# Antibody edits at a strand-and-loop surface of an archaeal SUI1 homolog

This site on the archaeal protein translation factor SUI1 homolog poses a mixed chemical problem. A loop tryptophan lies among lysines and arginine, beside a glycine-rich stretch that offers little except backbone. A binder has to accommodate ring, charge and main chain together.

Target: MFDVKLPGEFLEIEKELEKAEEKIKVRIEKRKWGRVVTIIEGIQSDPKKVASYLKSRLGCGGSVKEGYILLQGDHRKRIKKLLADCGYREEQIEVF

Starting antibody Fv: VH: EVQLVESGGGLVKPGGSLKLSCTASGFTFSSYGMSWVRQTPEKRLEWVAFILHDSSEIYYPDTVKGRFTISRDNAENTLYLQMSSLKSEDTAIYYCARFNTDSLDYWGLGTTLTVSS VL: DIQMTQSPSSLSASLGGRVTITCKASQDIENFLAWYQHKPGKGPRLLIHYADKLQPGIPSRFSGSGSGRDYSFSISNLEPEDVATYYCLQTEDLMSFGAGTKLELK

Predicted structure:
């Protein structure tokens, strides 16, 4: 028999289920001065926490924008592993 | 030790032309973007031009676009600024500066251009 | 063009004191903001880059902070050598300097 959960616990479960269905897209963009940035779209569950972890592990600058995370540099080679550290599965992540 | 040495400044009449040079040493010149920046008599700093390490990106503010040309010779470790149609407003100390990722990290001592009748 | 509004235009402060200078950008510059010290007869000296990163060789009494459009620069434990004019620079889109802040000691 399944126990009735408190309303706060239902919100936590719902958030975990939503995170598991997020589709993450990673691409690069060219900027002025020969700079390149990595754009990570599709992270809706605590993007500031994810960005902070990525910046620390990659040793790069970056910011959280509405709808995406921006990282200074081209990080396509390491990004899948680092997002996995954040609790995302490899099949959720498409790198272009 | 990074060094940037500007030269070629002087006194020029309005409408005239002058070419500035900047000789670089102490780093791999061909790996860095470069910029010209000037200080006006009012002590304002104004960005004048930028060139990427391989010359593939060049930018100017509207105030000098069409009158100034930045160029570089990576074999001679030298940055240039060709200025034409000079105005009194172009009177300034002109600095050569190295661009590194997000900022101008090393500057020369400047060379003075005076545009006066 | 991105305009940088730097405040104040001048400061007078005592030795050992602390001062703060601000720059406000006309749009988000994504932390592409640098702080420079400029003394007569010398080229500008980079102090802080990418909003809050101390340039190697610069004393830690210099600091920067901010994000988006709003940035601050502080000097603690003021010394006589800190008499100079200070400028911010944005490098997000083209380059624009603030108007400068002249620092004097009382």
């Amino acid at each position: 028999m399944f126990d009735v959960k408190l309303p706060g616990e239902f919100l936590e479960i719902e958030k975990e289920l939503e995170k598991a269905e997020e589709k993450i897209k990673v691409r690069i963009e060219k900027r002025k001065w020969g700079r390149v940035v990595t754009i990570i779209e599709g992270i809706q569950s605590d993007p500031k926490k994810v960005a902070s972890y990525l910046k620390s592990r990659l040793g790069c600058g970056g910011s959280v924008k509405e709808g995406y995370i921006l990282l200074q540099g081209d990080h396509r080679k390491r990004i899948k592993k680092l997002l996995a550290d954040c609790g995302y599965r490899e099949e959720q992540i498409e790198v272009f | 030790e990074v060094q940037l040495v500007e030269s070629g400044g002087g006194l020029v009449k309005p409408g005239g032309s002058l070419k500035l040079s900047c000789t670089a040493s102490g780093f791999t010149f061909s790996s860095y973007g470069m910029s010209w920046v000037r200080q006006t008599p009012e002590k304002r700093l104004e960005w004048v031009a930028f060139i990427l390490h391989d010359s593939s990106e060049i930018y100017y503010p509207d105030t000098v676009k069409g009158r100034f040309t930045i160029s570089r010779d990576n074999a001679e470790n030298t940055l240039y600024l060709q200025m034409s149609s000079l105005k009194s407003e172009d009177t300034a100390i002109y600095y050569c500066a190295r661009f590194n990722t997000d900022s101008l990290d090393y500057w020369g001592l400047g060379t003075t251009l005076t545009v006066s009748s | 063009d991105i305009q940088m509004t730097q405040s104040p235009s001048s400061l007078s402060a005592s030795l050992g004191g602390r001062v703060t200078i601000t720059c406000k950008a006309s749009q988000d510059i994504e932390n592409f903001l640098a702080w420079y010290q400029h003394k007569p007869g010398k080229g500008p000296r980079l102090l802080i880059h990418y909003a809050d990163k101390l340039q190697p060789g610069i004393p830690s009494r210099f600091s920067g902070s901010g994000s988006g459009r709003d940035y601050s620069f502080s000097i603690s434990n003021l010394e006589p050598e800190d008499v100079a004019t200070y400028y911010c620079l944005q490098t997000e889109d083209l380059m624009s300097f603030g108007a400068g802040t002249k620092l004097e000691l009382k």

All structures and binding changes were computed, not measured. Numbering runs sequentially along each chain, and binder residues are marked heavy or light. Each mutant was built from, and compared with, the best design so far.

## The target's W33 loop and glycine-rich stretch

Heavy E57→Q, F99→L and T101→D with light F32→E made predicted binding far weaker. The mutant could not be placed reliably. Heavy E57 had hydrogen-bonded to the backbone of target W33 and G34, while heavy F99 lay against target W33 and light F32 against target R35 and Q72. Losing these rings may have cost packing.

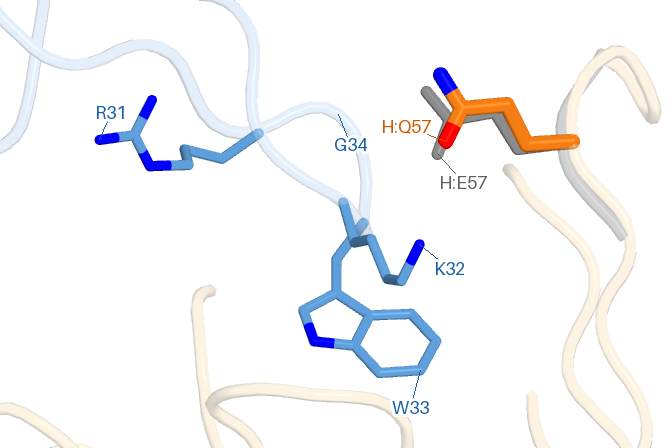
Heavy E57→Q, laid onto the earlier pose near target R31–G34, with old side chains gray, new ones orange and the target blue in all close-ups. Dashes in these pictures mark polar contacts in a single prediction; a bond that most other predictions lack is treated as absent in the text.

Heavy Y59→W with light N31→D, Y50→R and T91→W enhanced predicted affinity and was carried forward. Light N31 had made no steady contact, whereas D31 formed a salt bridge with target K55 and hydrogen bonds to the G62 backbone and Q72. Light R50 bonded to target G59 instead of G62, light W91 added packing against target R35, and heavy W59 stayed against target K32 and W33. The new charge pair may have helped, although no edit was isolated.

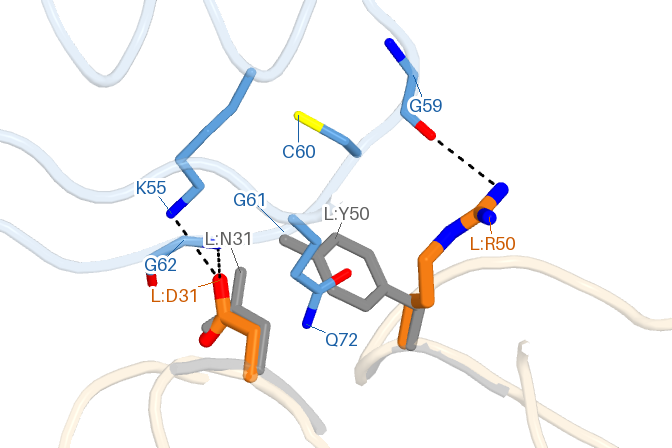
Light Y50→R and N31→D near target K55, G59–G62 and Q72, with the old binder laid onto the new pose.

With heavy F50→L and T101→I and light F32→V, modelled engagement faded. Heavy L50 still met target W33, and heavy I101 gained packing against target G34 and R35. Light V32 kept target Q72 but lost R35. The new packing apparently did not offset replacing the aromatic rings.

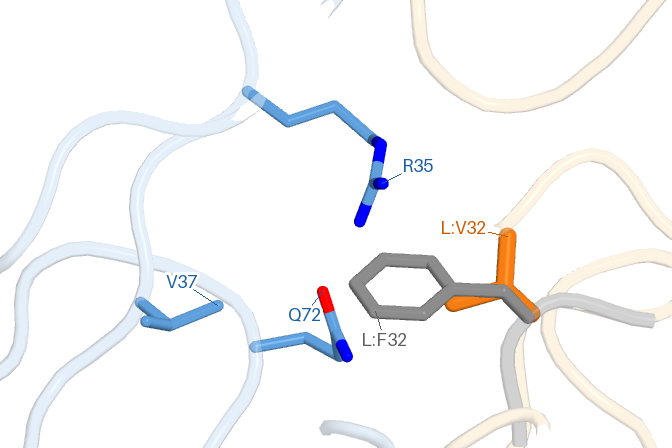
Light F32→V near target R35, V37 and Q72.

## The light-chain loops and the target's basic residues

Carrying heavy F50→W with light E30→L and W91→E, the binder was predicted to bind worse. Heavy W50 remained against target W33, and light E91 exchanged packing for a salt bridge with target R35. Light L30, however, could not keep the glutamate's salt bridges to target R31 and K65, a plausible cost on so basic a surface.

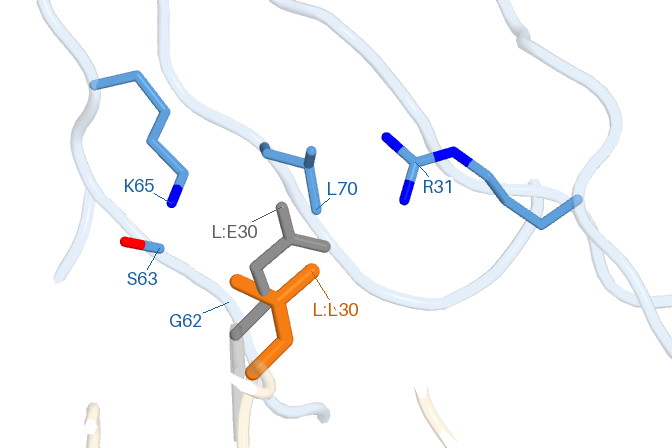
Light E30→L near target R31, S63, K65 and L70.

Light D28→H, E30→H and F32→S made predicted binding much weaker and left no dependable pose. Both acids had paired with target K65, which largely neutral histidines would do poorly. Serine also removed the ring that had lain against target R35 and Q72.

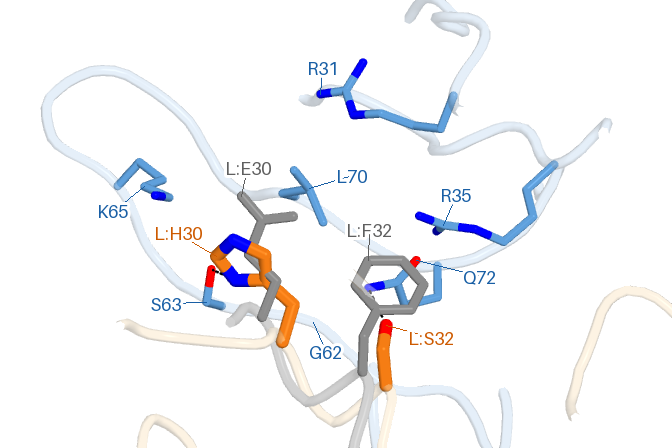
Light E30→H and F32→S near target R31, R35, K65 and Q72.

Heavy S31→D with light K53→T and L94→D was computed to enhance affinity, and these edits were retained. Light L94 had only grazed target K32 and W33, whereas D94 formed a salt bridge with K32. Light T53 gave up the lysine's contact with target G59, and heavy position 31 made no steady contact before or after. Each edit made the binder more negative, which may suit this site.

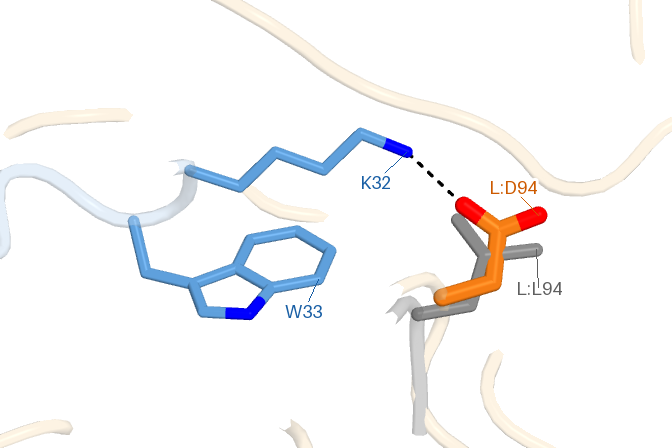
Light L94→D near target K32 and W33.

With heavy L52→Y and light D31→Y, predicted engagement fell sharply. Heavy Y52 touched target G34 as well as W33. Light Y31 merely rested against target G62, without the aspartate's hydrogen bonds or its salt bridge to target K55. A bulky neutral ring seemed a poor substitute there.

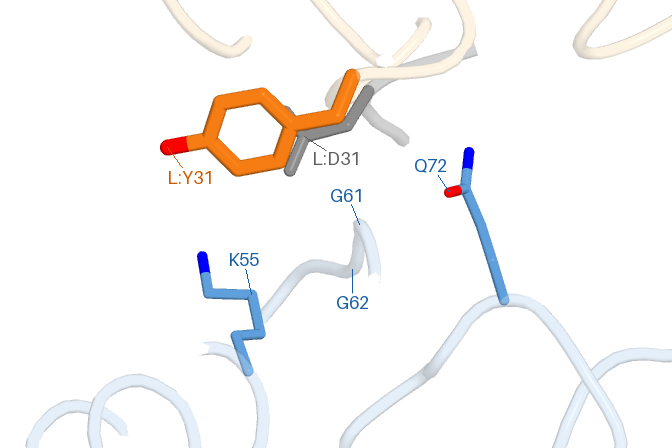
Light D31→Y near target K55, G61, G62 and Q72.

Given light D31→G and F32→Y, the binder was expected to bind far worse. Light Y32 added a hydrogen bond to target R35 but lost V37, and light G31 made no steady contact. Light D28 also released target S63 and K65, suggesting that the wider loop had loosened.

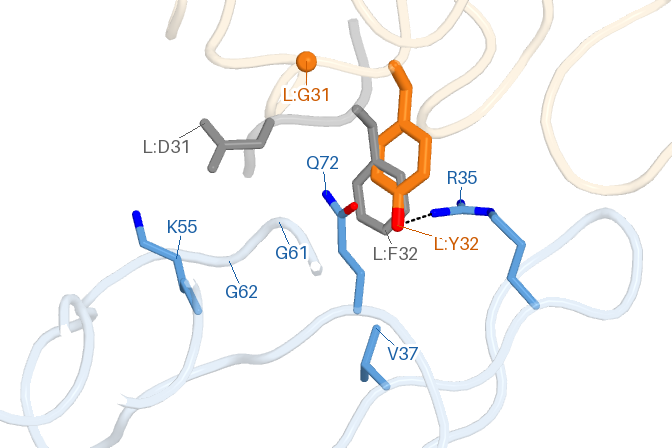
Light F32→Y and D31→G near target R35, V37, K55 and G62.

Heavy F99→M with light D28→Y and D31→A made modelled binding far weaker. Heavy M99 lost the ring's contact with target W33 and R35. Light Y28 no longer held target S63 or K65, and light A31 only brushed target Q72. Aromatic packing and charge pairing thus disappeared together.

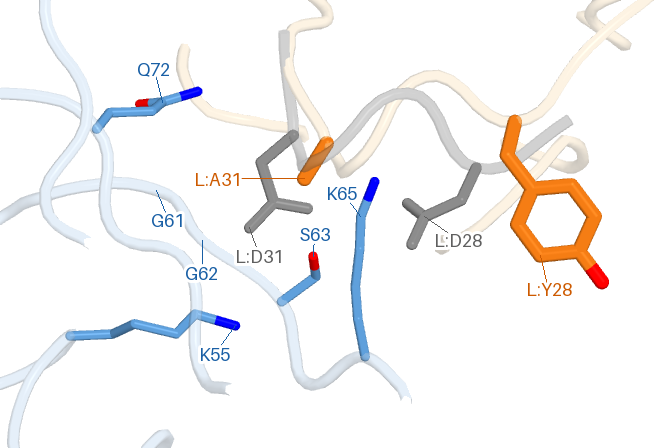
Light D31→A and D28→Y near target K55, G62, S63 and K65.

## Heavy- and light-chain contacts from target R31 to G62

Heavy W59→Y with light R50→Y, W91→T and E92→F greatly reduced predicted affinity. The restored starting residues still made contact: heavy Y59 with target K32 and W33, light Y50 with the target G62 backbone, and light T91 with target W33 and R35. Light F92 lost the glutamate's salt bridge to target R31 and its backbone bond to R35. Keeping light D31 was evidently not sufficient.

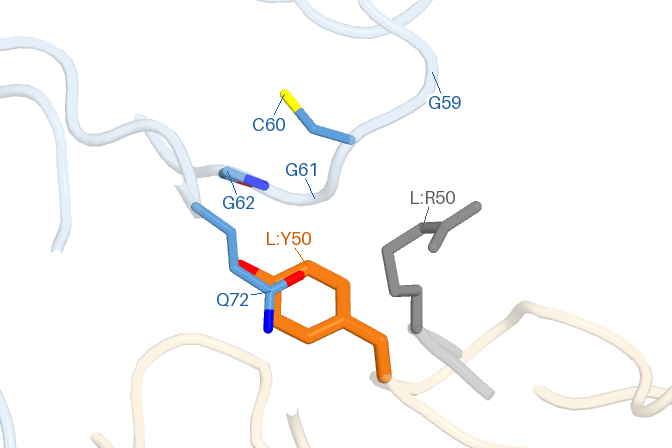
Light R50→Y near target G59–G62 and Q72.

With heavy F50→M and light D31→T, D93→Y and M95→V, computed engagement dropped steeply. Heavy M50 and light V95 both stayed against target W33. Light T31 kept the bond to the target G62 backbone but not the K55 salt bridge, and light Y93 lost the pairing with target K32. Hydrogen bonding apparently could not stand in for charge.

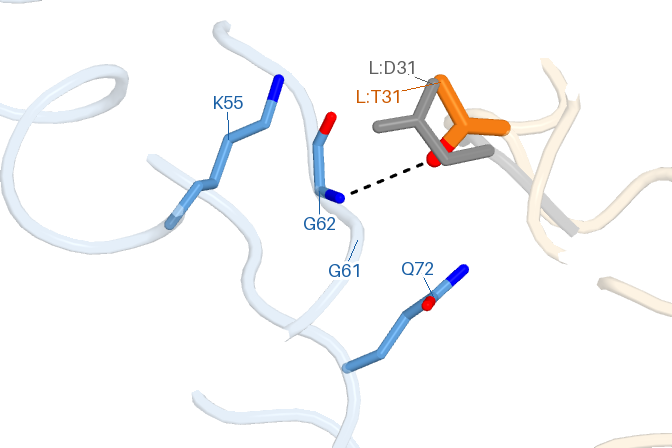
Light D31→T near target K55, G61, G62 and Q72.

Bearing heavy W59→Y and F99→H with light D31→H and R50→T, the binder was predicted to bind much worse. No trustworthy pose emerged. The replaced heavy residues had flanked target W33, and the light ones had held target K55 and the G59–G62 stretch, so both parts of the site were probably disturbed.

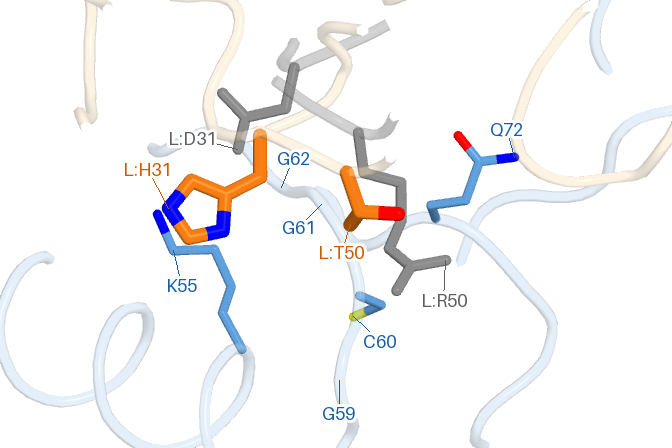
Light D31→H and R50→T near target K55, G59–G62 and Q72.

Light F32→L and E92→L made predicted binding stronger and were carried forward. Light L32 kept target Q72 but left R35 and V37. Light L92 retained the backbone bond to target R35 while giving up the R31 salt bridge. Nearby, light E30 also lost target R31 but gained a hydrogen bond to Q72, and light D93 gained a backbone bond to target K32. These exchanges did not clearly explain the improvement.

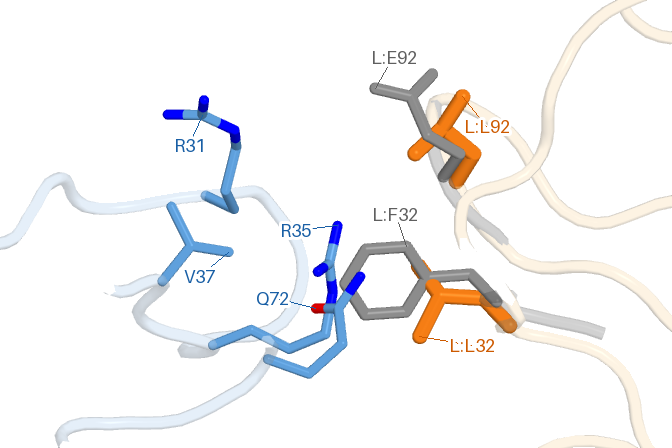
Light F32→L and E92→L near target R31, R35, V37 and Q72.

Heavy L52→S with light D28→E, L32→F and W91→A strongly reduced modelled affinity. Light F32 regained target R35, but heavy S52 and light A91 both lost contact with target W33, probably being too small to cover it. Light E28 kept the hydrogen bond to target S63 without the K65 salt bridge, so charge alone did not preserve that pairing.

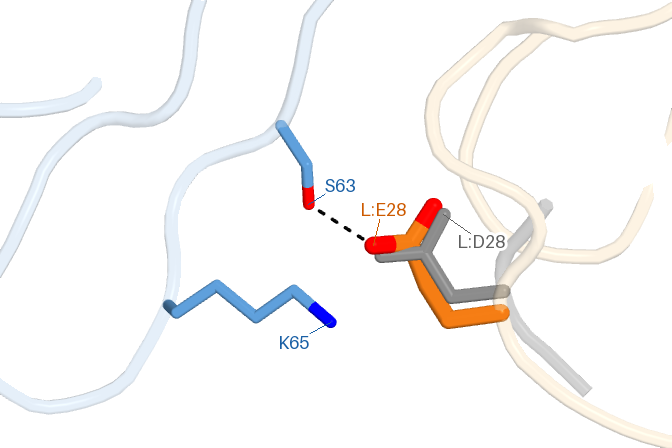
Light D28→E near target S63 and K65.

With heavy T101→L and light R50→P and L92→S, predicted engagement remained about steady, and the edits were not adopted. Heavy L101 met target G34, where threonine had skimmed R35. Light P50 lost target G59 and C60, suggesting that these contacts were dispensable or compensated. Light S92 kept the bond to target R35, as expected of a main-chain interaction.

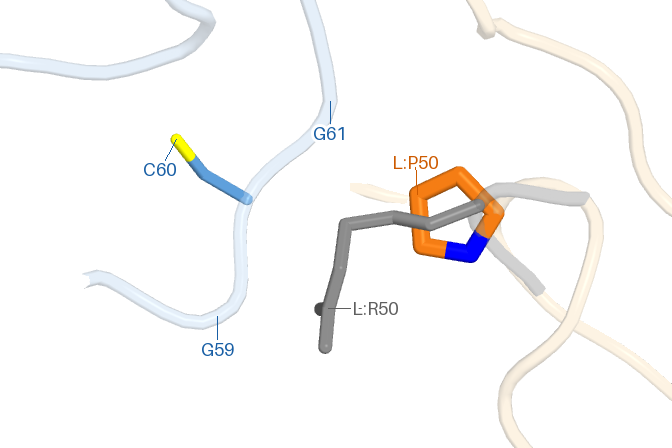
Light R50→P near target G59, C60 and G61.

Once heavy W59→Y and light D31→N, L32→F and L92→E were in place, the binder was expected to bind far worse. Heavy Y59 still met target K32 and W33, light F32 recovered target R35, and light E92 recovered target R31. Light N31, similar in shape to aspartate but neutral, lost target K55 and the bond to G62, again pointing to a role for the charge.

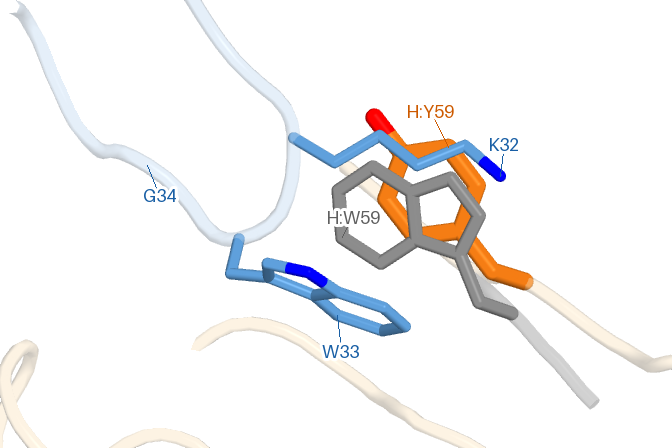
Heavy W59→Y near target K32, W33 and G34.

Heavy L52→N with light D28→P, D93→N and M95→F made predicted binding weaker. Light N93 preserved the backbone bond to target K32, and light F95 remained against target W33. The likelier costs were heavy N52 losing target W33 and light P28 losing target S63 and K65.

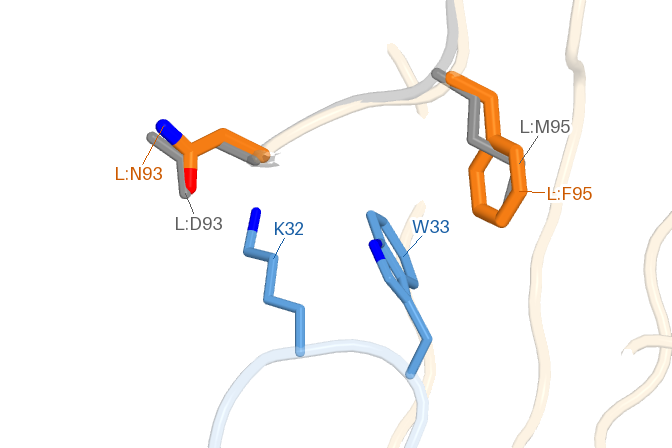
Light D93→N and M95→F near target K32 and W33.

## The complex as a whole

The best design overall carried heavy S31→D and Y59→W with light N31→D, F32→L, Y50→R, K53→T, T91→W, E92→L and L94→D. It had a confidently modelled interface and was predicted to bind far better than the start.

Final design: VH: EVQLVESGGGLVKPGGSLKLSCTASGFTFSDYGMSWVRQTPEKRLEWVAFILHDSSEIWYPDTVKGRFTISRDNAENTLYLQMSSLKSEDTAIYYCARFNTDSLDYWGLGTTLTVSS VL: DIQMTQSPSSLSASLGGRVTITCKASQDIEDLLAWYQHKPGKGPRLLIHRADTLQPGIPSRFSGSGSGRDYSFSISNLEPEDVATYYCLQWLDDMSFGAGTKLELK

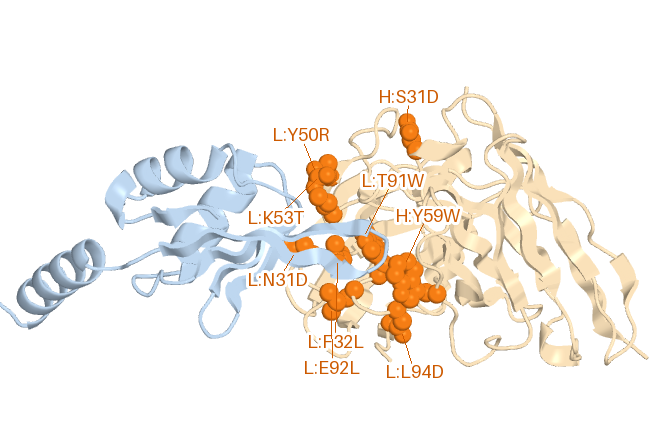
The final complex, with the target pale blue, the binder pale orange and side chains that differ from the start as orange spheres.

The predictions favored aromatic and aliphatic side chains around target W33, supplied by heavy W47, F50, L52, W59 and F99 and light W91 and M95. They also favored acids in light CDR1: D31 facing target K55 and the G62 backbone, D28 facing target S63 and K65, and E30 facing target K65. Every mutant that replaced light D31 fared far worse, although each carried other edits.

Light positions 91–93 bonded to target K32, W33 and R35 through their backbone, and light 50 and 92 appeared to tolerate some variation. Light 32 did well as leucine against target Q72, and the salt bridges to target R31 could be spared. The predictions argued against neutralizing the light CDR1 acids, lengthening light D28, or placing small or polar side chains in the hydrophobic cluster around target W33.